Designing a nanobody against an EscU/YscU family switch protein

A phenylalanine sat at the heart of the site, in a loop between a leucine and an aspartate. It belonged to the target, an EscU/YscU/HrcU family switch protein from the type III secretion export apparatus of Enterobacterales. The structures here were computed, and the effect of each substitution was likewise judged from predictions, not measurements.

Target sequence: MEYSTQELLDEPMKKVIRDSSAVIVNPTHVAIGIYFDPDNGIMPLVSLKCINDKALAVKAYAKKVGTPVVRYPELARKLYHKYHLFDVMIDQDLLNVMDILIWLKKIEIEGLLRDEMDYTCH

Starting nanobody: QVQLVESGGGLVQAGGSLRLSCAASGSTSSLYMMGWYRQAPGKERELVAAILIYPDYIYYADSVKGRFTISRDNAKNTVYLQMNSLKPEDTAVYYCAAKSVLGGTEYWGQGTQVTVSS

Co-folded model of the target and the binder:
């Protein structure tokens, strides 16, 4: 029973998680949300940045509502330090994030999407 | 191009209130976000509050939740920050910012000083 984890998320944060294309995690320390909306011209951007207990809460809620959770500790740490909230991805980070999003889409189409995916084994 | 002009800063006693305004002009149709950042001396600039169109969302930093309210007057292309129950820790230069879908371009205002005395 993890009531404290669920209590760390307000309704606006829950909406952000649901609207995110993926949540990239360093499992117990960092959660970085990625929002990509090409139909409206929005390149991948940081939709949330959370650490510690809030990152665990974000990960748990993302799994509950079907937002892809991607384990990639090195990228999660890099994005946490390099980008501010709502910044768009640039340079190599854009390419790396796009690779992840394309990979997730392929897995989803093939019916192989799980509640947490490990990109480091890709 | 987008121009942002802030106003409403000043000196106020702790527990008091201020209302900041940010008027946007120019090519504003491409903006996906308008928000307020602040920077205290010797500290990094931090996001305080933002209104996003995509995703449709209003953000507040934990340190200001329940005390600050961001709002937008679409007819005037103006964003407001109502700051209540002000604390000395809120002392900073407050900057209006906007982000555009066109290459992720960021626009910044000149900044307005908010000083909260104890």
């Amino acid at each position: 029973m993890e009531y404290s984890t669920q209590e760390l998320l307000d309704e606006p944060m829950k909406k952000v998680i649901r609207d995110s294309s993926a949540v990239i995690v360093n499992p117990t320390h960092v959660a970085i949300g990625i929002y990509f909306d090409p139909d409206n011209g929005i390149m991948p951007l940081v939709s949330l940045k959370c650490i510690n207990d809030k990152a665990l809460a974000v990960k748990a809620y993302a799994k509950k509502v079907g937002t892809p959770v991607v384990r990639y500790p090195e990228l999660a740490r890099k994005l946490y330090h390099k980008y501010h909230l709502f910044d768009v991805m640039i340079d190599q980070d854009l390419l790396n994030v796009m690779d992840i999003l394309i990979w997730l889409k392929k897995i989803e189409i093939e019916g192989l999407l799980r509640d947490e995916m490990d990109y480091t084994c890709h | 191009q987008v121009q942002l002009v802030e106003s409403g800063g000043g000196l106020v006693q702790a527990g008091g209130s201020l209302r900041l305004s940010c008027a946007a002009s120019g090519s504003t149709s491409s903006l996906y976000m308008m928000g307020w950042y602040r920077q205290a001396p010797g500290k990094e600039r931090e996001l305080v509050a933002a209104i996003l169109i995509y995703p449709d969302y209003i953000y507040y930093a934990d340190s200001v939740k329940g005390r600050f309210t961001i709002s937008r007057d679409n007819a005037k292309n103006t964003v407001y920050l109502q700051m209540n129950s002000l604390k000395p820790e809120d002392t900073a230069v407050y900057y209006c910012a906007a982000k555009s879908v066109l290459g992720g371009t960021e626009y910044w205002g000149q900044g307005t000083q908010v000083t909260v005395s104890s």

Numbering runs sequentially along each chain, not by an antibody scheme. That phenylalanine, the target's F86, was surrounded by residues from the nanobody's CDR loops and framework. Every substitution was made in the nanobody, on the template, meaning the best design so far.

The first variant was Y32L/P55I/K99R. Y32 had packed against the target's I42, L45 and V88 and hydrogen-bonded to the F86 backbone, P55 had rested on Y35, and K99 had touched F86 and paired with D87. Computed binding went down sharply. No reliable pose emerged, and no single substitution could be blamed.

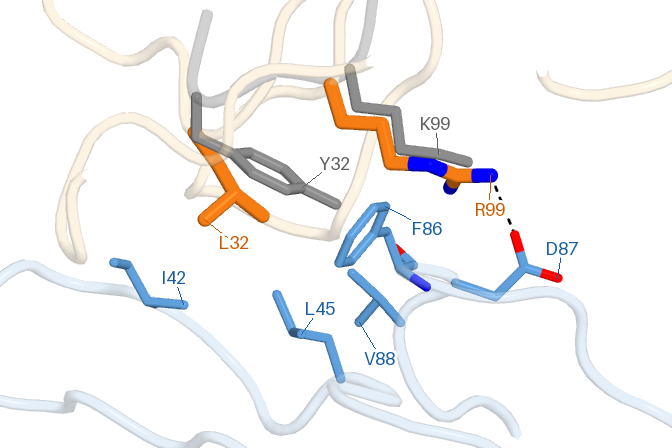
Y32L and K99R near the target's I42, L45, F86, D87 and V88, with old side chains gray, new ones orange and target residues blue. Only one of the repeated predictions is pictured each time, with dashes for its possible hydrogen bonds; the text follows the consensus of the predictions, so the two can differ.

G104N added a side chain in CDR3, where glycine had only grazed the target's V88. It was predicted to be neutral. The asparagine hydrogen-bonded to the V88 backbone and packed against V88 and I90, but these contacts brought no clear gain.

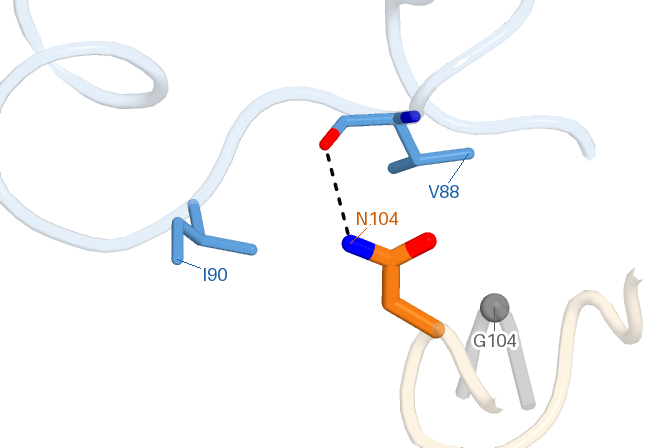
G104N beside the target's V88 and I90.

Y59L replaced a CDR2 tyrosine lying against the target's L85 and F86. The calculation strongly disfavored it, and the complex had no dependable pose. A short, branched side chain may have been unable to cover this hydrophobic pair.

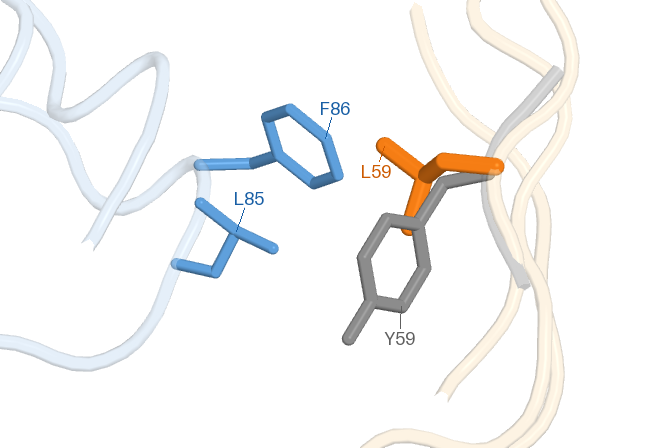
Y59L laid onto the earlier design's pose, with the target's L85 and F86.

D56T changed a CDR2 aspartate whose backbone hydrogen-bonded to the target's K15. Computed binding fell steeply, with no convincing pose. Threonine removed a negative charge near a lysine and added branching beside the backbone, and either might have mattered.

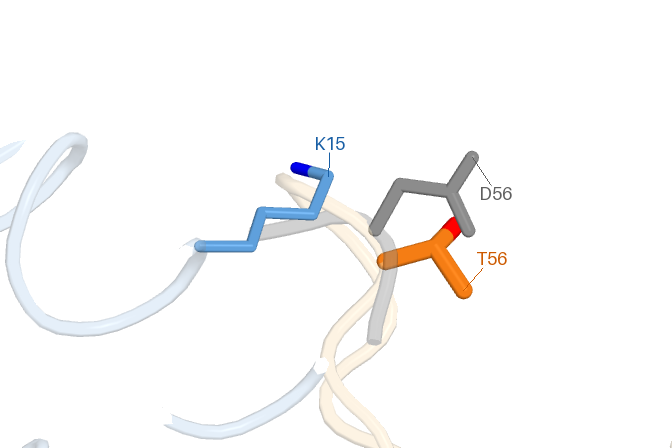
D56T near the target's K15.

D56N kept the shape of that same aspartate without its charge. It was predicted to be deleterious. The asparagine only brushed K15, suggesting that charge helped hold the loop there.

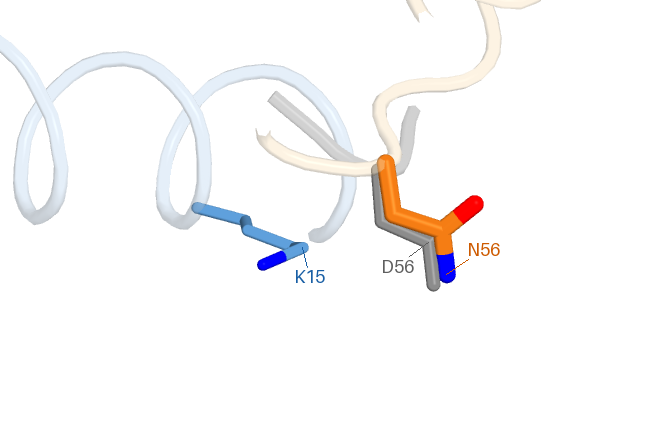
D56N with the target's K15.

D56G removed the side chain at this K15 contact altogether. It was computed to be highly unfavorable, and the pose became uncertain. Glycine could in principle have made the same backbone bond, so the side chain evidently contributed something.

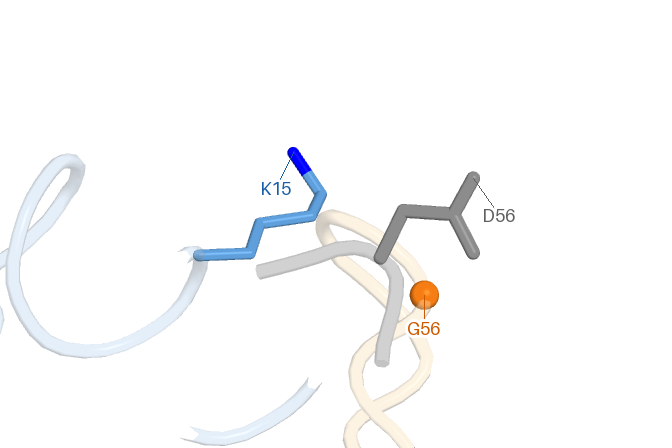
D56G and the target's K15.

L52Y enlarged a CDR2 leucine that packed on the target's F86. The prediction was strongly deleterious, with no trustworthy placement of the nanobody. The space beside F86 was probably too tight for another ring.

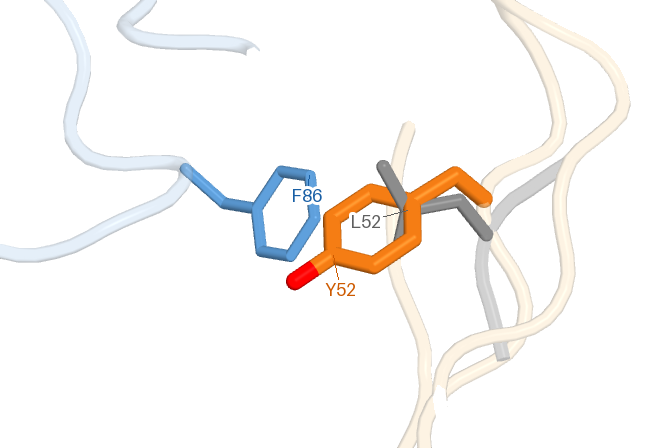
L52Y next to the target's F86.

I58Y altered a residue that had scarcely reached the target's P12. Computed binding went down. Tyrosine made no better contact, while M33 lost its packing on F86 and the backbone bond to K15 shifted from D56 to P55. The added bulk seemed to disturb the loop.

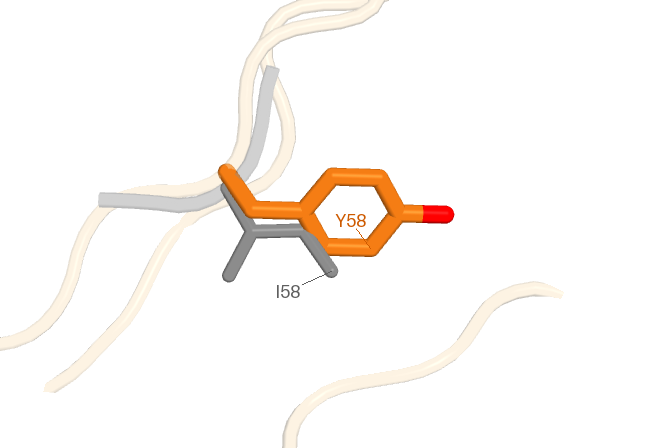
I58Y, with no target residue close enough to be drawn.

P55L replaced the proline resting on the target's Y35. The calculation disfavored it. Leucine reached both Y35 and D19, but the M33 contact with F86 and the D56 bond to K15 disappeared, as though the larger side chain had displaced its neighbors.

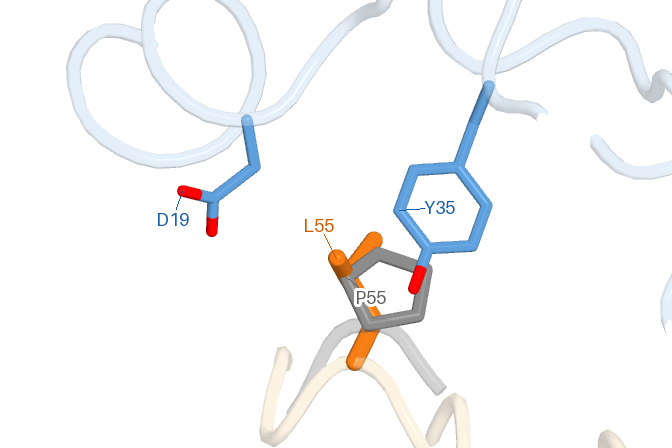
P55L with the target's D19 and Y35.

Y32I/V101N/G104L changed the tyrosine spanning the target's I42, L45, F86 and V88, a valine on I42, and the glycine near V88. Together they were computed to be very unfavorable. I32 kept only I42, N101 made glancing contacts, and L104 reached I90. The nanobody's L47 and K99 left F86 as A50 moved onto it, a rearrangement that could not be assigned to one substitution.

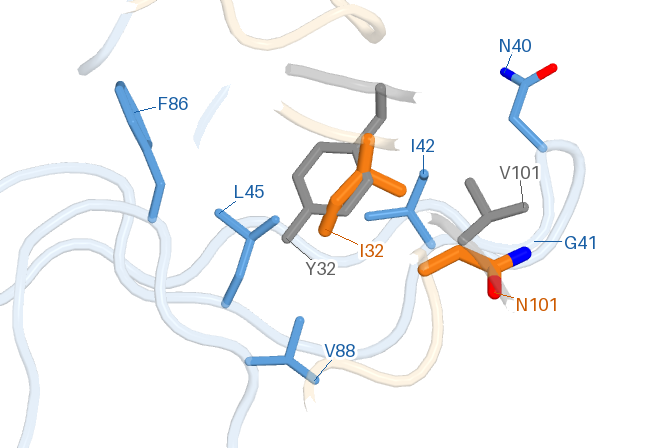
Y32I and V101N near the target's G41, I42, L45, F86 and V88.

D56E lengthened the acidic residue bonded to the target's K15. Computed binding was essentially unchanged. Glutamate kept the backbone hydrogen bond and, unlike threonine, asparagine or glycine, the negative charge, which appeared to be the useful feature in this template.

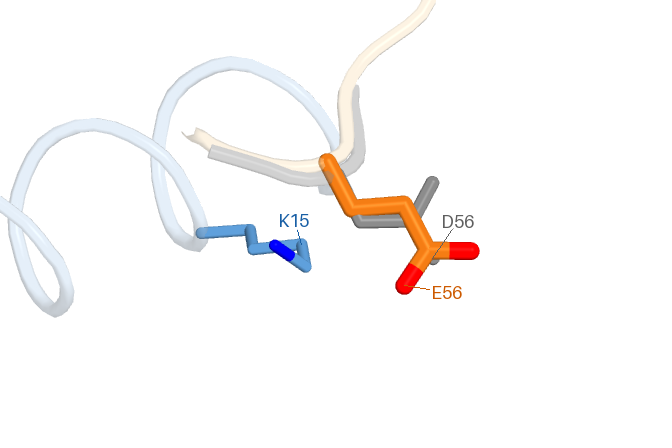
D56E beside the target's K15.

Y32N put a small polar residue in place of the CDR1 tyrosine that touched the target's I42, L45, V88 and F86 backbone. Computed binding went up, and this variant became the template. N32 touched only I42, Y54 gained the target's Y35, and K99 stopped packing on F86. These contacts did not readily explain the gain.

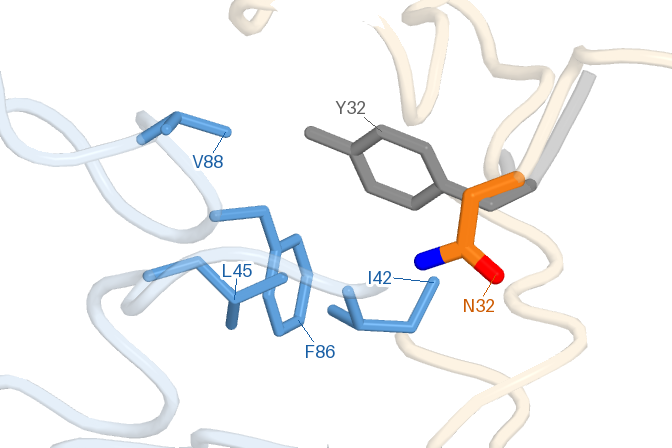
Y32N with the target's I42, L45, F86 and V88.

M33E/Y57K/Y59W changed three residues that packed on the target's F86, with Y57 also touching P12 and V16, and Y59 touching L85. The set was predicted to be severely deleterious and gave no reliable pose. Charges on a hydrophobic patch were a plausible cause, though the bulky tryptophan could also have contributed.

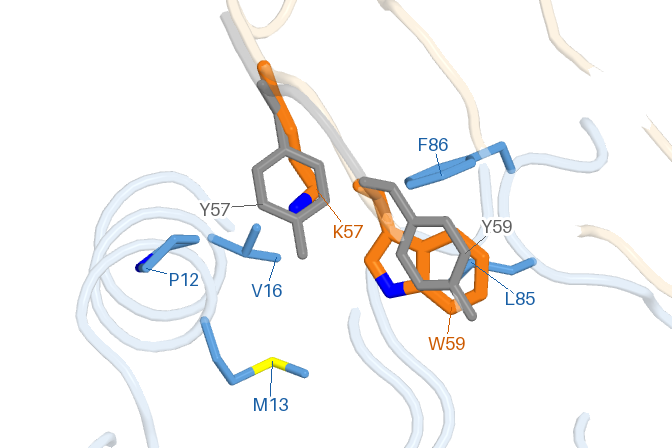
Y57K and Y59W near the target's P12, V16, L85 and F86.

E106R reversed the charge of a CDR3 glutamate lying close to the target's similarly charged D87. It was computed to be unfavorable. Arginine formed a salt bridge with D87 and packed on H84, but M33 lost contact with F86, which may have outweighed the better charge pairing.

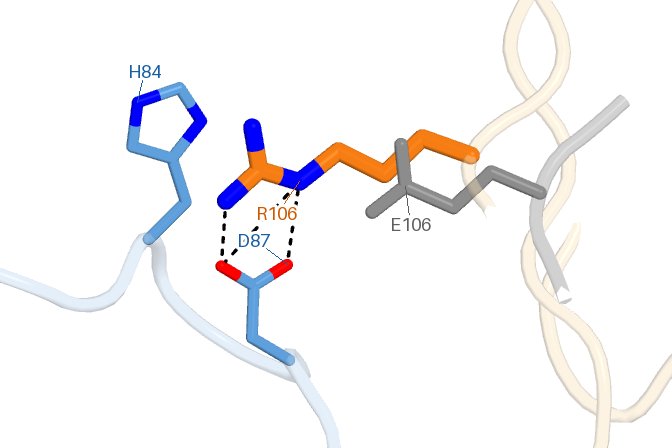
E106R beside the target's H84 and D87.

Y57L/G104N/E106R combined that reversal near D87 with changes to the glycine by V88 and the tyrosine on the target's P12, V16 and F86. The calculation favored the combination, and it became the template. L57 packed on V16 and F86, N104 bonded to the V88 backbone, and R106 bonded to the L85 backbone and took over the D87 salt bridge from K99. Alone, E106R had been disfavored and G104N neutral on the starting design, so Y57L or cooperation among the substitutions might have been responsible.

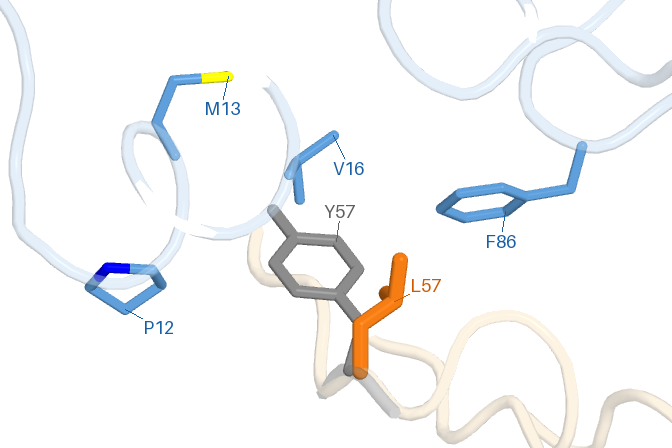
Y57L with the target's P12, M13, V16 and F86.

P55G removed the proline ring, which now packed on the target's Y35 and L45. It was predicted to be beneficial and was carried forward. Glycine itself made only light contacts, and the D56 bond to K15 was lost, but L52 reached Y35, A50 packed on F86, and N32 bonded to the F86 backbone. Where leucine had added bulk, glycine perhaps gave the loop room to settle.

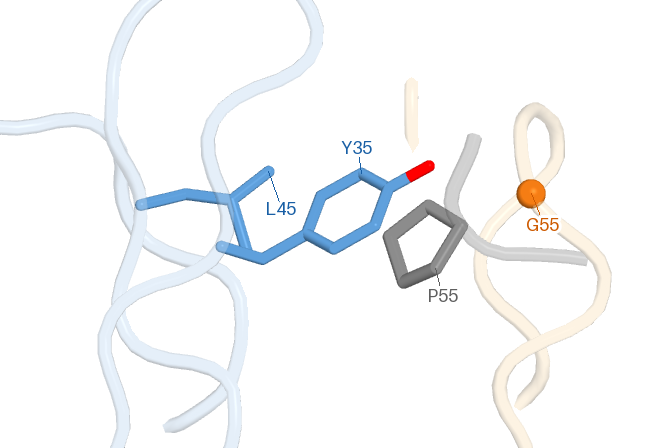
P55G near the target's Y35 and L45.

Y54R replaced a CDR2 tyrosine lying on the target's I42. The calculation was indifferent to it. Arginine also packed on I42, presumably through the hydrocarbon part of its side chain.

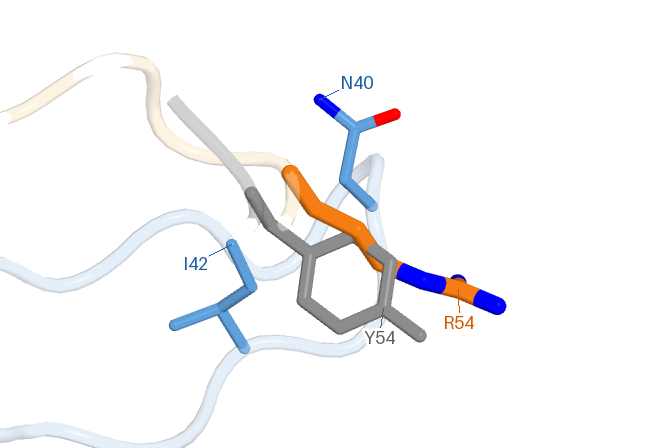
Y54R with the target's N40 and I42.

Y54V/L57M/Y59M changed that tyrosine on I42, the leucine on the target's V16, D19, Y35 and F86, and the tyrosine on L85. The combination was predicted to be neutral. V54 kept I42, M57 extended to the target's S47, and M59 added M13, V16 and L48. Meanwhile N32 and K99 lost contacts with F86, possibly offsetting the wider packing.

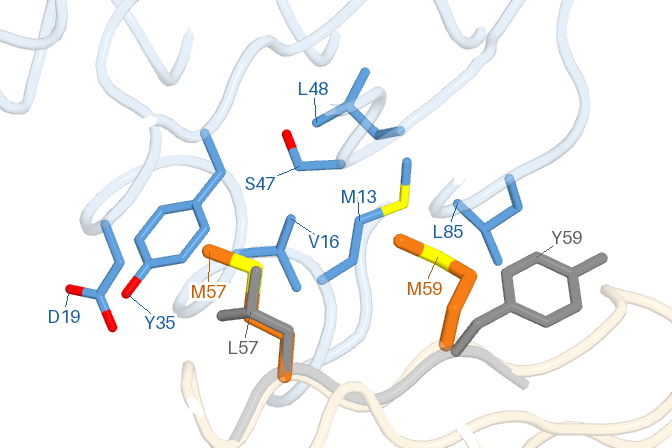
L57M and Y59M among the target's M13, V16, D19, Y35, S47, L48 and L85.

L57I swapped the leucine on the target's V16, D19, Y35 and F86 for its isomer. Computed binding dropped sharply. Isoleucine lost D19 but kept the rest, a small change for so large an effect. Branching next to the backbone, which tyrosine, leucine and methionine all lack, may have strained the loop.

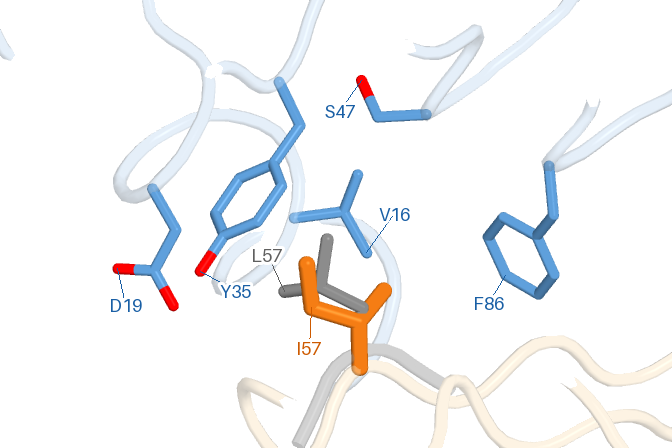
L57I with the target's V16, D19, Y35, S47 and F86.

The best design overall carried Y32N/P55G/Y57L/G104N/E106R. Its computed binding was far above that of the start, and its interface was modelled with confidence.

Final nanobody: QVQLVESGGGLVQAGGSLRLSCAASGSTSSLNMMGWYRQAPGKERELVAAILIYGDLIYYADSVKGRFTISRDNAKNTVYLQMNSLKPEDTAVYYCAAKSVLGNTRYWGQGTQVTVSS

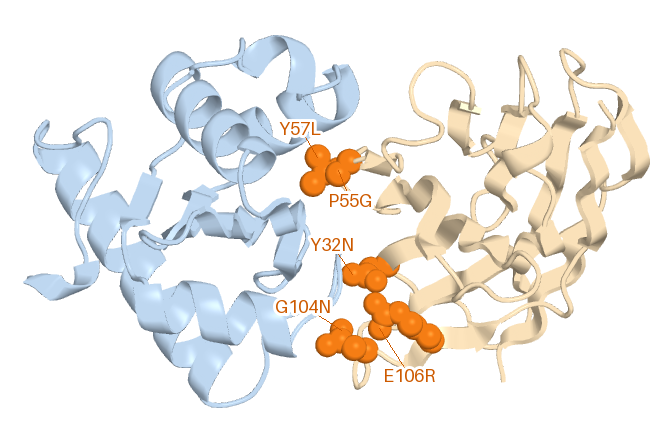
The whole final complex, with the target pale blue, the nanobody pale orange and side chains that differ from the start as orange spheres.

The predictions favored a snug, mostly hydrophobic surround for the target's F86, supplied by the nanobody's M33, A50, L52, L57 and the stem of K99. Polar partners lined the same target loop, with N32 and K99 bonding to the F86 backbone and N104 to that of V88. R106 paired with D87, although it was favored only in combination. On the framework side, D62 formed a salt bridge with the target's K54.

Within CDR2, the calculations preferred glycine at 55, an acidic residue at 56 (tested only on the starting design), and tyrosine at 59 against L85, with methionine tolerated there in combination. Position 54 accepted varied side chains against I42. They disfavored aromatic bulk at 52 and 58, leucine at 55 or 59, isoleucine at 57, and a combination that placed new charges beside F86.